Scientist: The target is an acylphosphatase from Thermanaerovibrio, and the binder is a 75-residue miniprotein.

Target sequence: MTLSCGDEKVALRVLVRGRVQGVGFRHFVHMKAAELGLSGFVRNVGEDQVEALLVGPRSAVEAAVEATSRGPRWSRVDQLSTQPVPLEACEDGPFRVLTSI

Starting binder: MSEAEAERIFERAIRRYLRRNGVRRQSVEEVSSDDKLDVLLEIAARPENRRLARRLGRRYLSPGNFHALEEVLRQ

The two are predicted to dock like this:
Amino acid sequence: MTLSCGDEKVALRVLVRGRVQGVGFRHFVHMKAAELGLSGFVRNVGEDQVEALLVGPRSAVEAAVEATSRGPRWSRVDQLSTQPVPLEACEDGPFRVLTSI
Amino acid sequence: MSEAEAERIFERAIRRYLRRNGVRRQSVEEVSSDDKLDVLLEIAARPENRRLARRLGRRYLSPGNFHALEEVLRQ
């Protein structure tokens, strides 16, 4: 199998708004990121948002964004945005779930 | 296991979770349902603790988070 041309290491900040807290959303993102071998973090923001940083091969990051856009069964994703992040600003290591801010 | 013992186990796990995440002054009572879910998933990682995690989850998690816990426990 030949890897796509989009498999360079990238970092995307993802912001999700909707019914995304109280429904296991951080756990869902964590499981997808771990399955795909990504670094980064996920955390709740305010009362209706989740922020994630997804770091890894572009194809894996894109798959995680797609999964995040669907979310777990009890969620409703109303908006999702992504923003590139410089790799120099990112730490290596296992994907982390952070407490709310 | 008594309810008092179950609560002590949960409180210790919450305090470890908060310490690991650099949270120094949040009381156990102020911990969100989402953070409690993360703690209970760690407790349930050992099969012998799954019944305890379900019992605590039923009492302390939001309905959506309790369903998320139940889904994991079925796997």

Where does the binder sit?

Colleague: Against the target's G22–G24 loop and helical R26 and H27, reaching N44 on a strand and R73, W74 and T99 in other loops. All structures and binding outcomes here are computed, not measured. Each candidate mutates the baseline, the best binder so far.

Scientist: Take D35N/N65A. Binder D35, in helix 2, forms a salt bridge with target R26 and touches T99; loop residue N65 hydrogen-bonds to the target's G22–G24 backbone. Does predicted affinity rise or fall?

Colleague: It falls, and no reliable pose emerges. Asparagine lacks the charge and alanine the amide side chain, so either loss could matter.

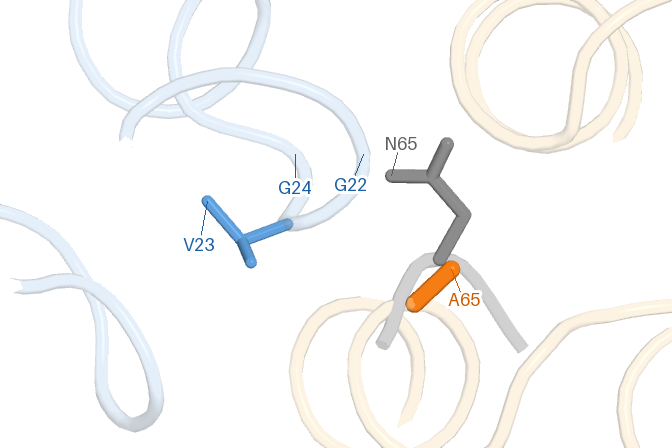
N65A beside target G22, V23 and G24, with the old side chain gray, the new one orange and target residues blue. Throughout, dashed lines are the polar contacts of just the one model drawn; some don't hold up in repeat predictions, and the text doesn't count them.

Scientist: Next is S32M/D34E/L41N/H67W. Loop residue S32 grazes target S100. In helix 2, D34 hydrogen-bonds to target G22, R26 and N44, and L41 rests on target H27. In helix 4, H67 meets target W74. How favourable is the modelled binding?

Colleague: Less favourable, with the placement uncertain. Glutamate may overreach D34's partners, but the other mutations could contribute.

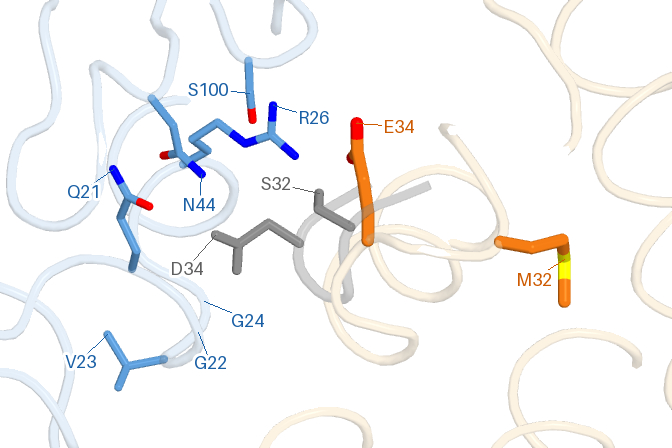
D34E and S32M, overlaid on the earlier pose, near target G22, R26, N44 and S100.

Scientist: Any predicted penalty from D34E/N65D? Both original residues hydrogen-bond to target G22.

Colleague: Yes, a penalty, and no dependable pose. Aspartate cannot donate a side-chain hydrogen bond as N65 can, and D34's extra length may also hurt.

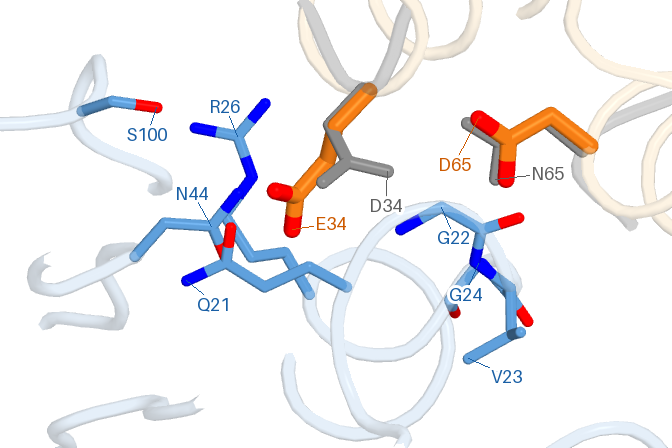
D34E and N65D, overlaid on the earlier pose, near target G22–G24, R26 and N44.

Scientist: S32N/D34E/E71K/R74G revisits S32 and D34. In helix 4, E71 pairs with target R73, while binder R74 has no lasting contact. Is affinity expected to gain or lose?

Colleague: It loses, and the docking is unresolved. Lysine could repel target R73, though D34E again clouds the cause.

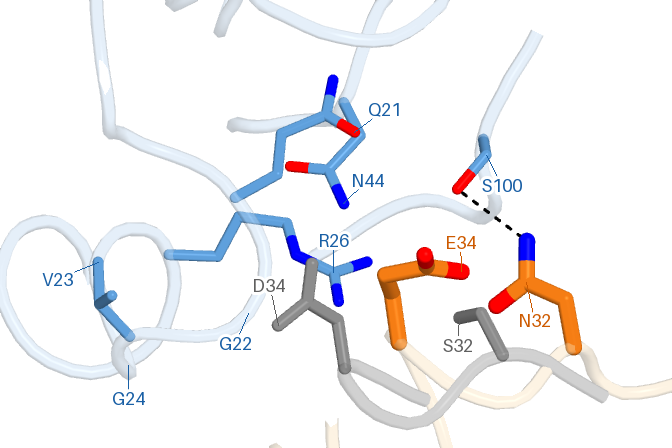
D34E and S32N near target G22, R26, N44 and S100.

Scientist: D35E/L41Y changes a partner of target R26 and the leucine against target H27. What happens to computed binding?

Colleague: It becomes less favourable, without a trustworthy pose. The charge is retained, so the acid's reach or tyrosine's bulk may be the trouble.

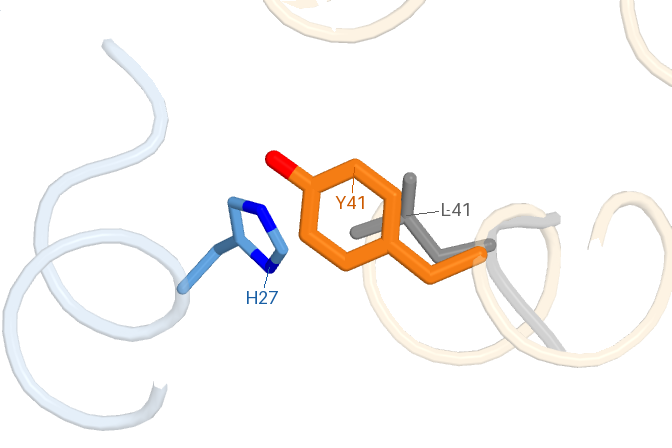
L41Y, overlaid on the earlier pose, beside target H27.

Scientist: Any modelled cost to N21Q/S27P/F66R/E71D? N21, in helix 1, leans on target T99, and E71 pairs with target R73. Binder S27 and F66 make no regular contact.

Colleague: None; it's a bonus, and all four mutations enter the baseline. Binder Q21 hydrogen-bonds to the backbone of target V97 and T99 and lies against L98 and T99. D71 keeps its salt bridge, while P27 and R66 stay off the interface. Glutamine's longer reach plausibly helps, but it isn't tested alone.

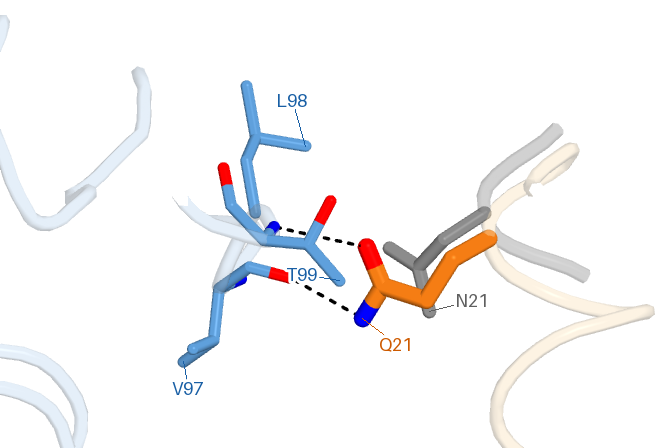
N21Q beside target V97, L98 and T99.

Scientist: Now L18F/D35W/N65D/D71E. L18, in helix 1, brushes target T99; D35 and D71 pair with target arginines, and N65 holds the target's glycine loop. Does predicted affinity gain or lose?

Colleague: It loses heavily, with no settled pose. Tryptophan puts a bulky, neutral ring where an acid met target R26, which is one likely cause.

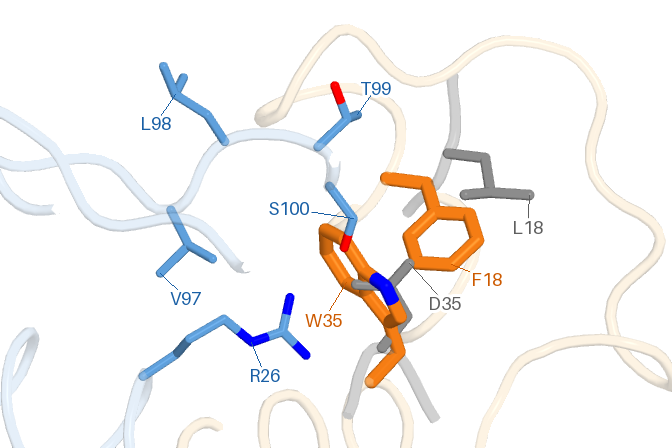
D35W and L18F near target R26 and V97–S100.

Scientist: L18Y/D34S/D38E/D71E alters L18, D34 and D71 again, plus D38, a helix 2 acid paired with target R26. How does modelled binding respond?

Colleague: It is far less favourable, and no arrangement is convincing. Shortening D34 while lengthening D38 may upset the geometry around target R26.

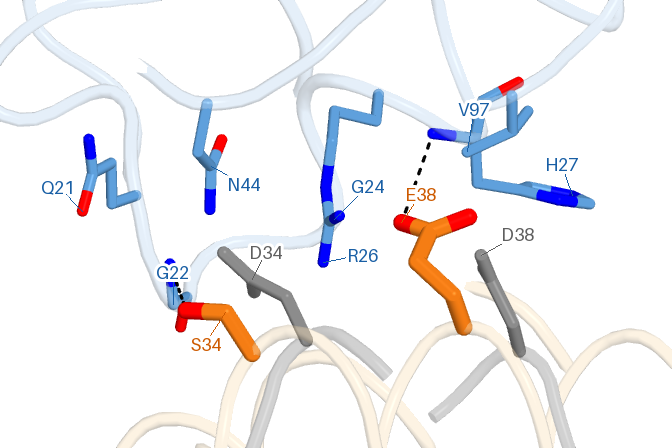
D34S and D38E near target G22, R26, H27 and N44.

Scientist: Any expected penalty from L18F/D34A, at the light contact with target T99 and the hydrogen bonds to target G22, R26 and N44?

Colleague: A large one, leaving the pose in doubt. Alanine keeps the backbone but offers no side-chain hydrogen bonds. That seems the likelier cause, although L18F isn't cleared.

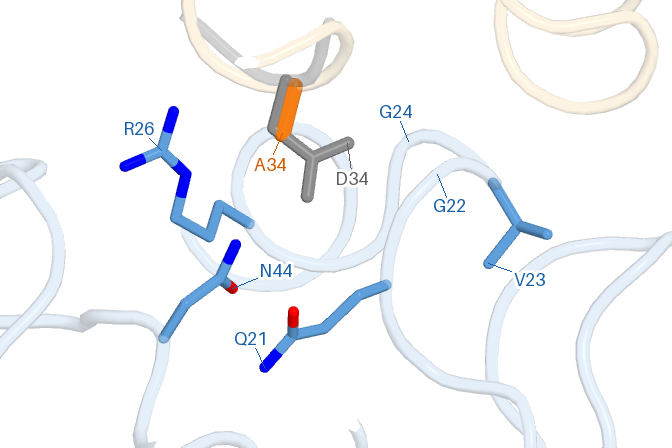
D34A, overlaid on the earlier pose, near target G22, R26 and N44.

Scientist: Consider L18E/L37F/D38S/D71N. L18 skims target T99, L37 in helix 2 skims target G24, and D38 and D71 pair with target R26 and R73. Is predicted affinity higher or lower?

Colleague: Much lower, with no credible placement. Neutralizing both acids removes their charge pairing, and phenylalanine may fit poorly too.

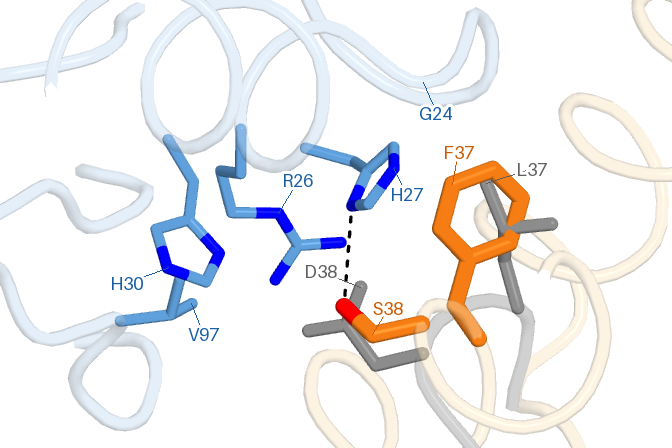
D38S and L37F near target G24, R26, H27 and H30.

Scientist: Y17M/D34T replaces a helix 1 tyrosine resting on target T99, along with the aspartate linking target G22, R26 and N44. Which way does computed favourability move?

Colleague: Sharply down, and the pose is unreliable. Threonine is polar but branched and uncharged, so it probably cannot copy D34. Losing the tyrosine ring may add to that.

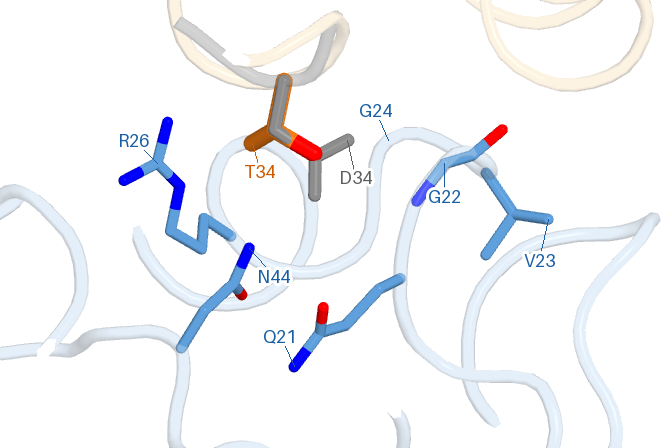
D34T, overlaid on the earlier pose, near target G22, R26 and N44.

Scientist: Any predicted cost from Y17E/L37V/L41I/D71E? The originals meet target T99, G24, H27 and R73, respectively.

Colleague: A steep one, with no clear docking. Y17E swaps a ring for a charge, and the leucine replacements branch near the backbone, which suits helices less well. The cause can't be separated out.

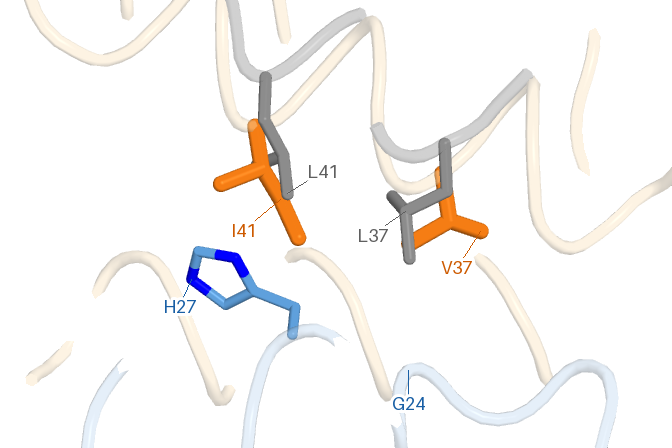
L41I and L37V near target G24 and H27.

Scientist: In D34L/G64Y/H67T/A68F, D34 again leaves its hydrogen-bonding role and H67 its contact with target W74. Loop residue G64 and helix 4's A68 only graze the target around V23. Does modelled affinity gain or lose?

Colleague: It loses a great deal, and no firm pose appears. Leucine cannot make D34's side-chain bonds, and two new rings may crowd the target loop.

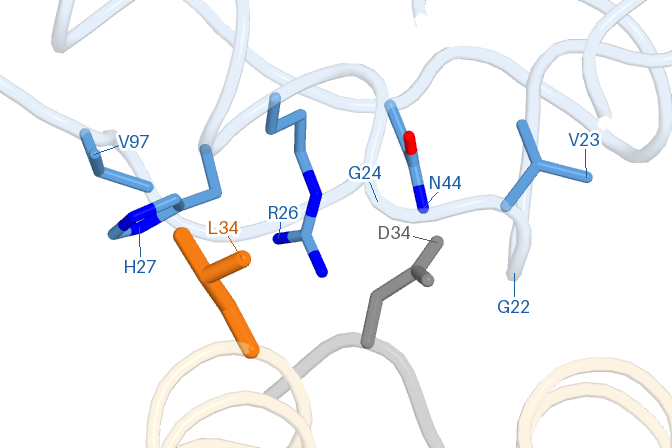
D34L near target G22, R26 and N44.

Scientist: What about E7R/V23G? E7, in helix 1, has no stable contact, and the binder's own V23, in a loop, touches target T99. How is predicted binding affected?

Colleague: It becomes more favourable, so both mutations carry forward. Neither new residue keeps a target contact, and binder Q21 loses its hydrogen bond to target T99. The contacts don't explain this gain.

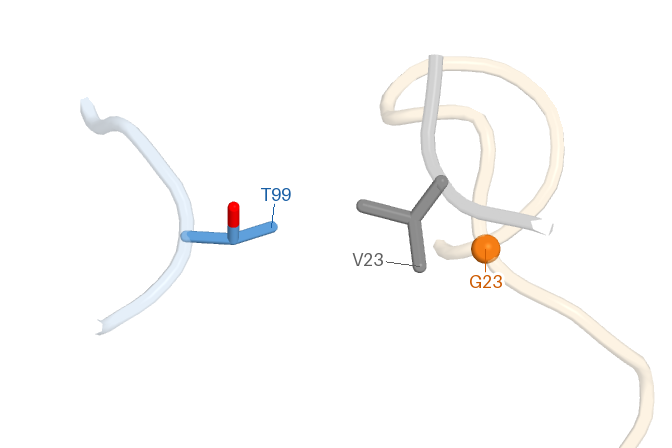
Binder V23G beside target T99.

Scientist: Any computed penalty from D34Y/L41Q/S62T/H67V? D34 and loop residue S62 both hydrogen-bond to target G22, while L41 and H67 lie against target H27 and W74.

Colleague: A severe one, with the placement undetermined. Tyrosine may be too large for D34's position, and both contacts with target rings are altered as well.

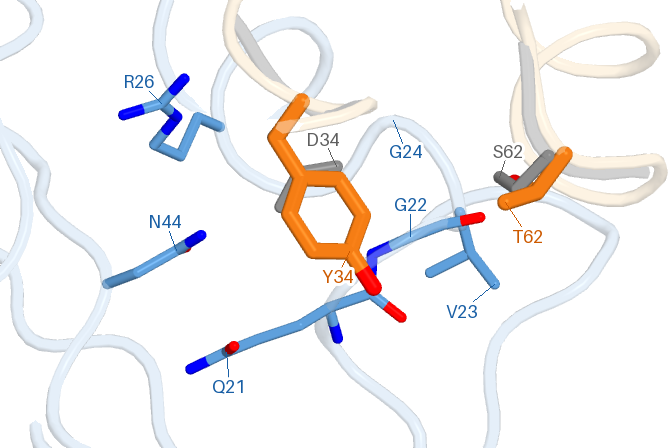
D34Y and S62T, overlaid on the earlier pose, near target G22–G24, R26 and N44.

Scientist: V28I/S33H changes a loop residue and a helix 2 residue, neither in regular contact with the target. Does expected affinity rise or fall?

Colleague: It falls, and the baseline stands. Both positions remain off the interface. Binder D34 gains a salt bridge to target R26, and N65 trades a hydrogen bond to target V23 for one to G22. Those shifts don't clearly account for the loss.

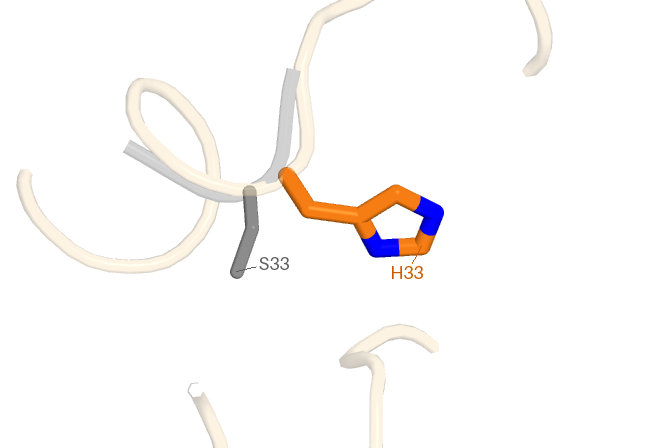
S33H, with no target residue close enough to be drawn.

Scientist: In L61G/A68V, loop residue L61 has no lasting contact, and A68 just brushes target V23, G24 and W74. What happens to modelled favourability?

Colleague: It rises greatly, and both mutations join the baseline. V68 nestles against target V23 and W74, while G61 stays out of contact. Binder Y17 now hydrogen-bonds to target R26, R20's backbone bonds to target R96, and Q21 presses on target L98. S62 and N65 lose hydrogen bonds to target G22. Valine probably fills a hydrophobic gap, though glycine may also let the loop resettle.

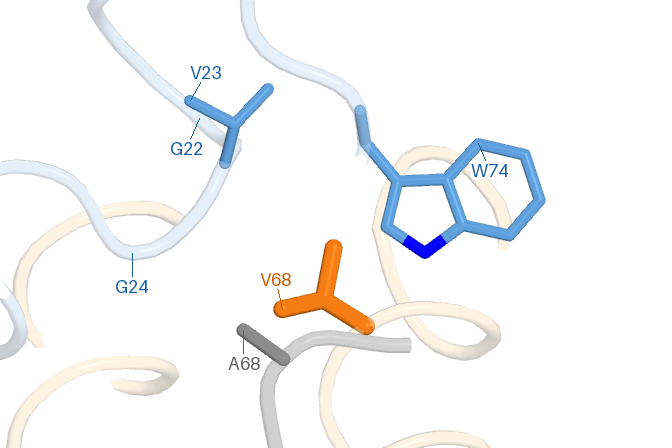
A68V beside target V23 and W74.

Scientist: Any predicted penalty from L37F/N65H? L37 now sits against target V23, and N65 only grazes target G22.

Colleague: Yes, a large one. F37 makes only glancing contact with target V23 and G24. H65 rests on target G22 and binder D71 gains a hydrogen bond to target W74, but Y17 loses its bond to target R26. The new contacts apparently fail to make up for those lost.

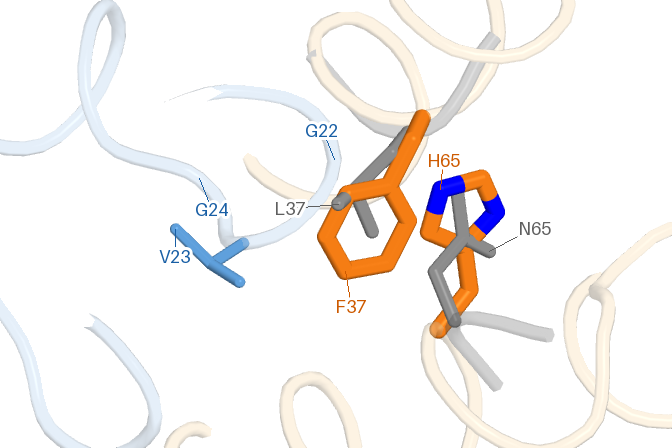
L37F and N65H near target G22, V23 and G24.

Scientist: Which design comes out best overall?

Colleague: The one carrying E7R/N21Q/V23G/S27P/L61G/F66R/A68V/E71D. It is predicted to bind far better than the start, with a confidently modelled interface.

Final binder: MSEAEARRIFERAIRRYLRRQGGRRQPVEEVSSDDKLDVLLEIAARPENRRLARRLGRRYGSPGNRHVLEDVLRQ

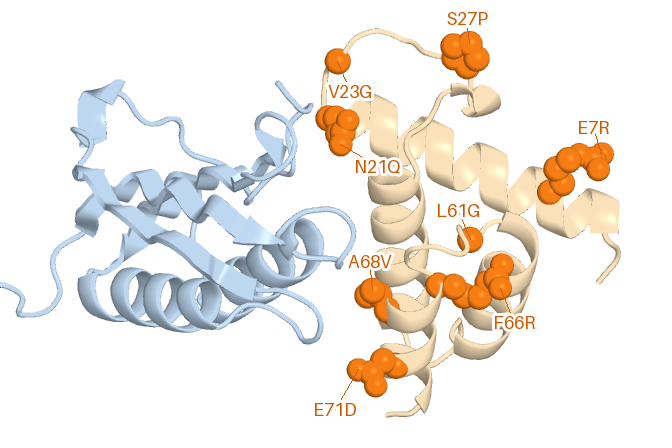
The whole final complex, with the target pale blue, the binder pale orange and side chains that differ from the start as orange spheres.

Scientist: So what does this target want from a binder?

Colleague: The predictions favour aspartates at binder positions 34, 35 and 38, all pairing with target R26, which also hydrogen-bonds to binder Y17. D34 additionally links target G22 and N44. Every candidate replacing it fares worse, even with glutamate, though always alongside other mutations.

Around that core, they favour moderately sized hydrophobic residues: binder L37 against target V23, L41 against target H27, and V68 against target V23 and W74. Binder H67 also meets W74, and D71 supplies an acid for target R73. In helix 1, binder Q21 reaches target L98 and T99, and R20's backbone bonds to target R96.

They disfavour candidates that neutralize or lengthen the helix 2 aspartates, put aromatic rings at binder 37, 41 or 68, or replace N65. Since mutations always come in groups, these preferences are inferred from combinations, and real binding remains unknown.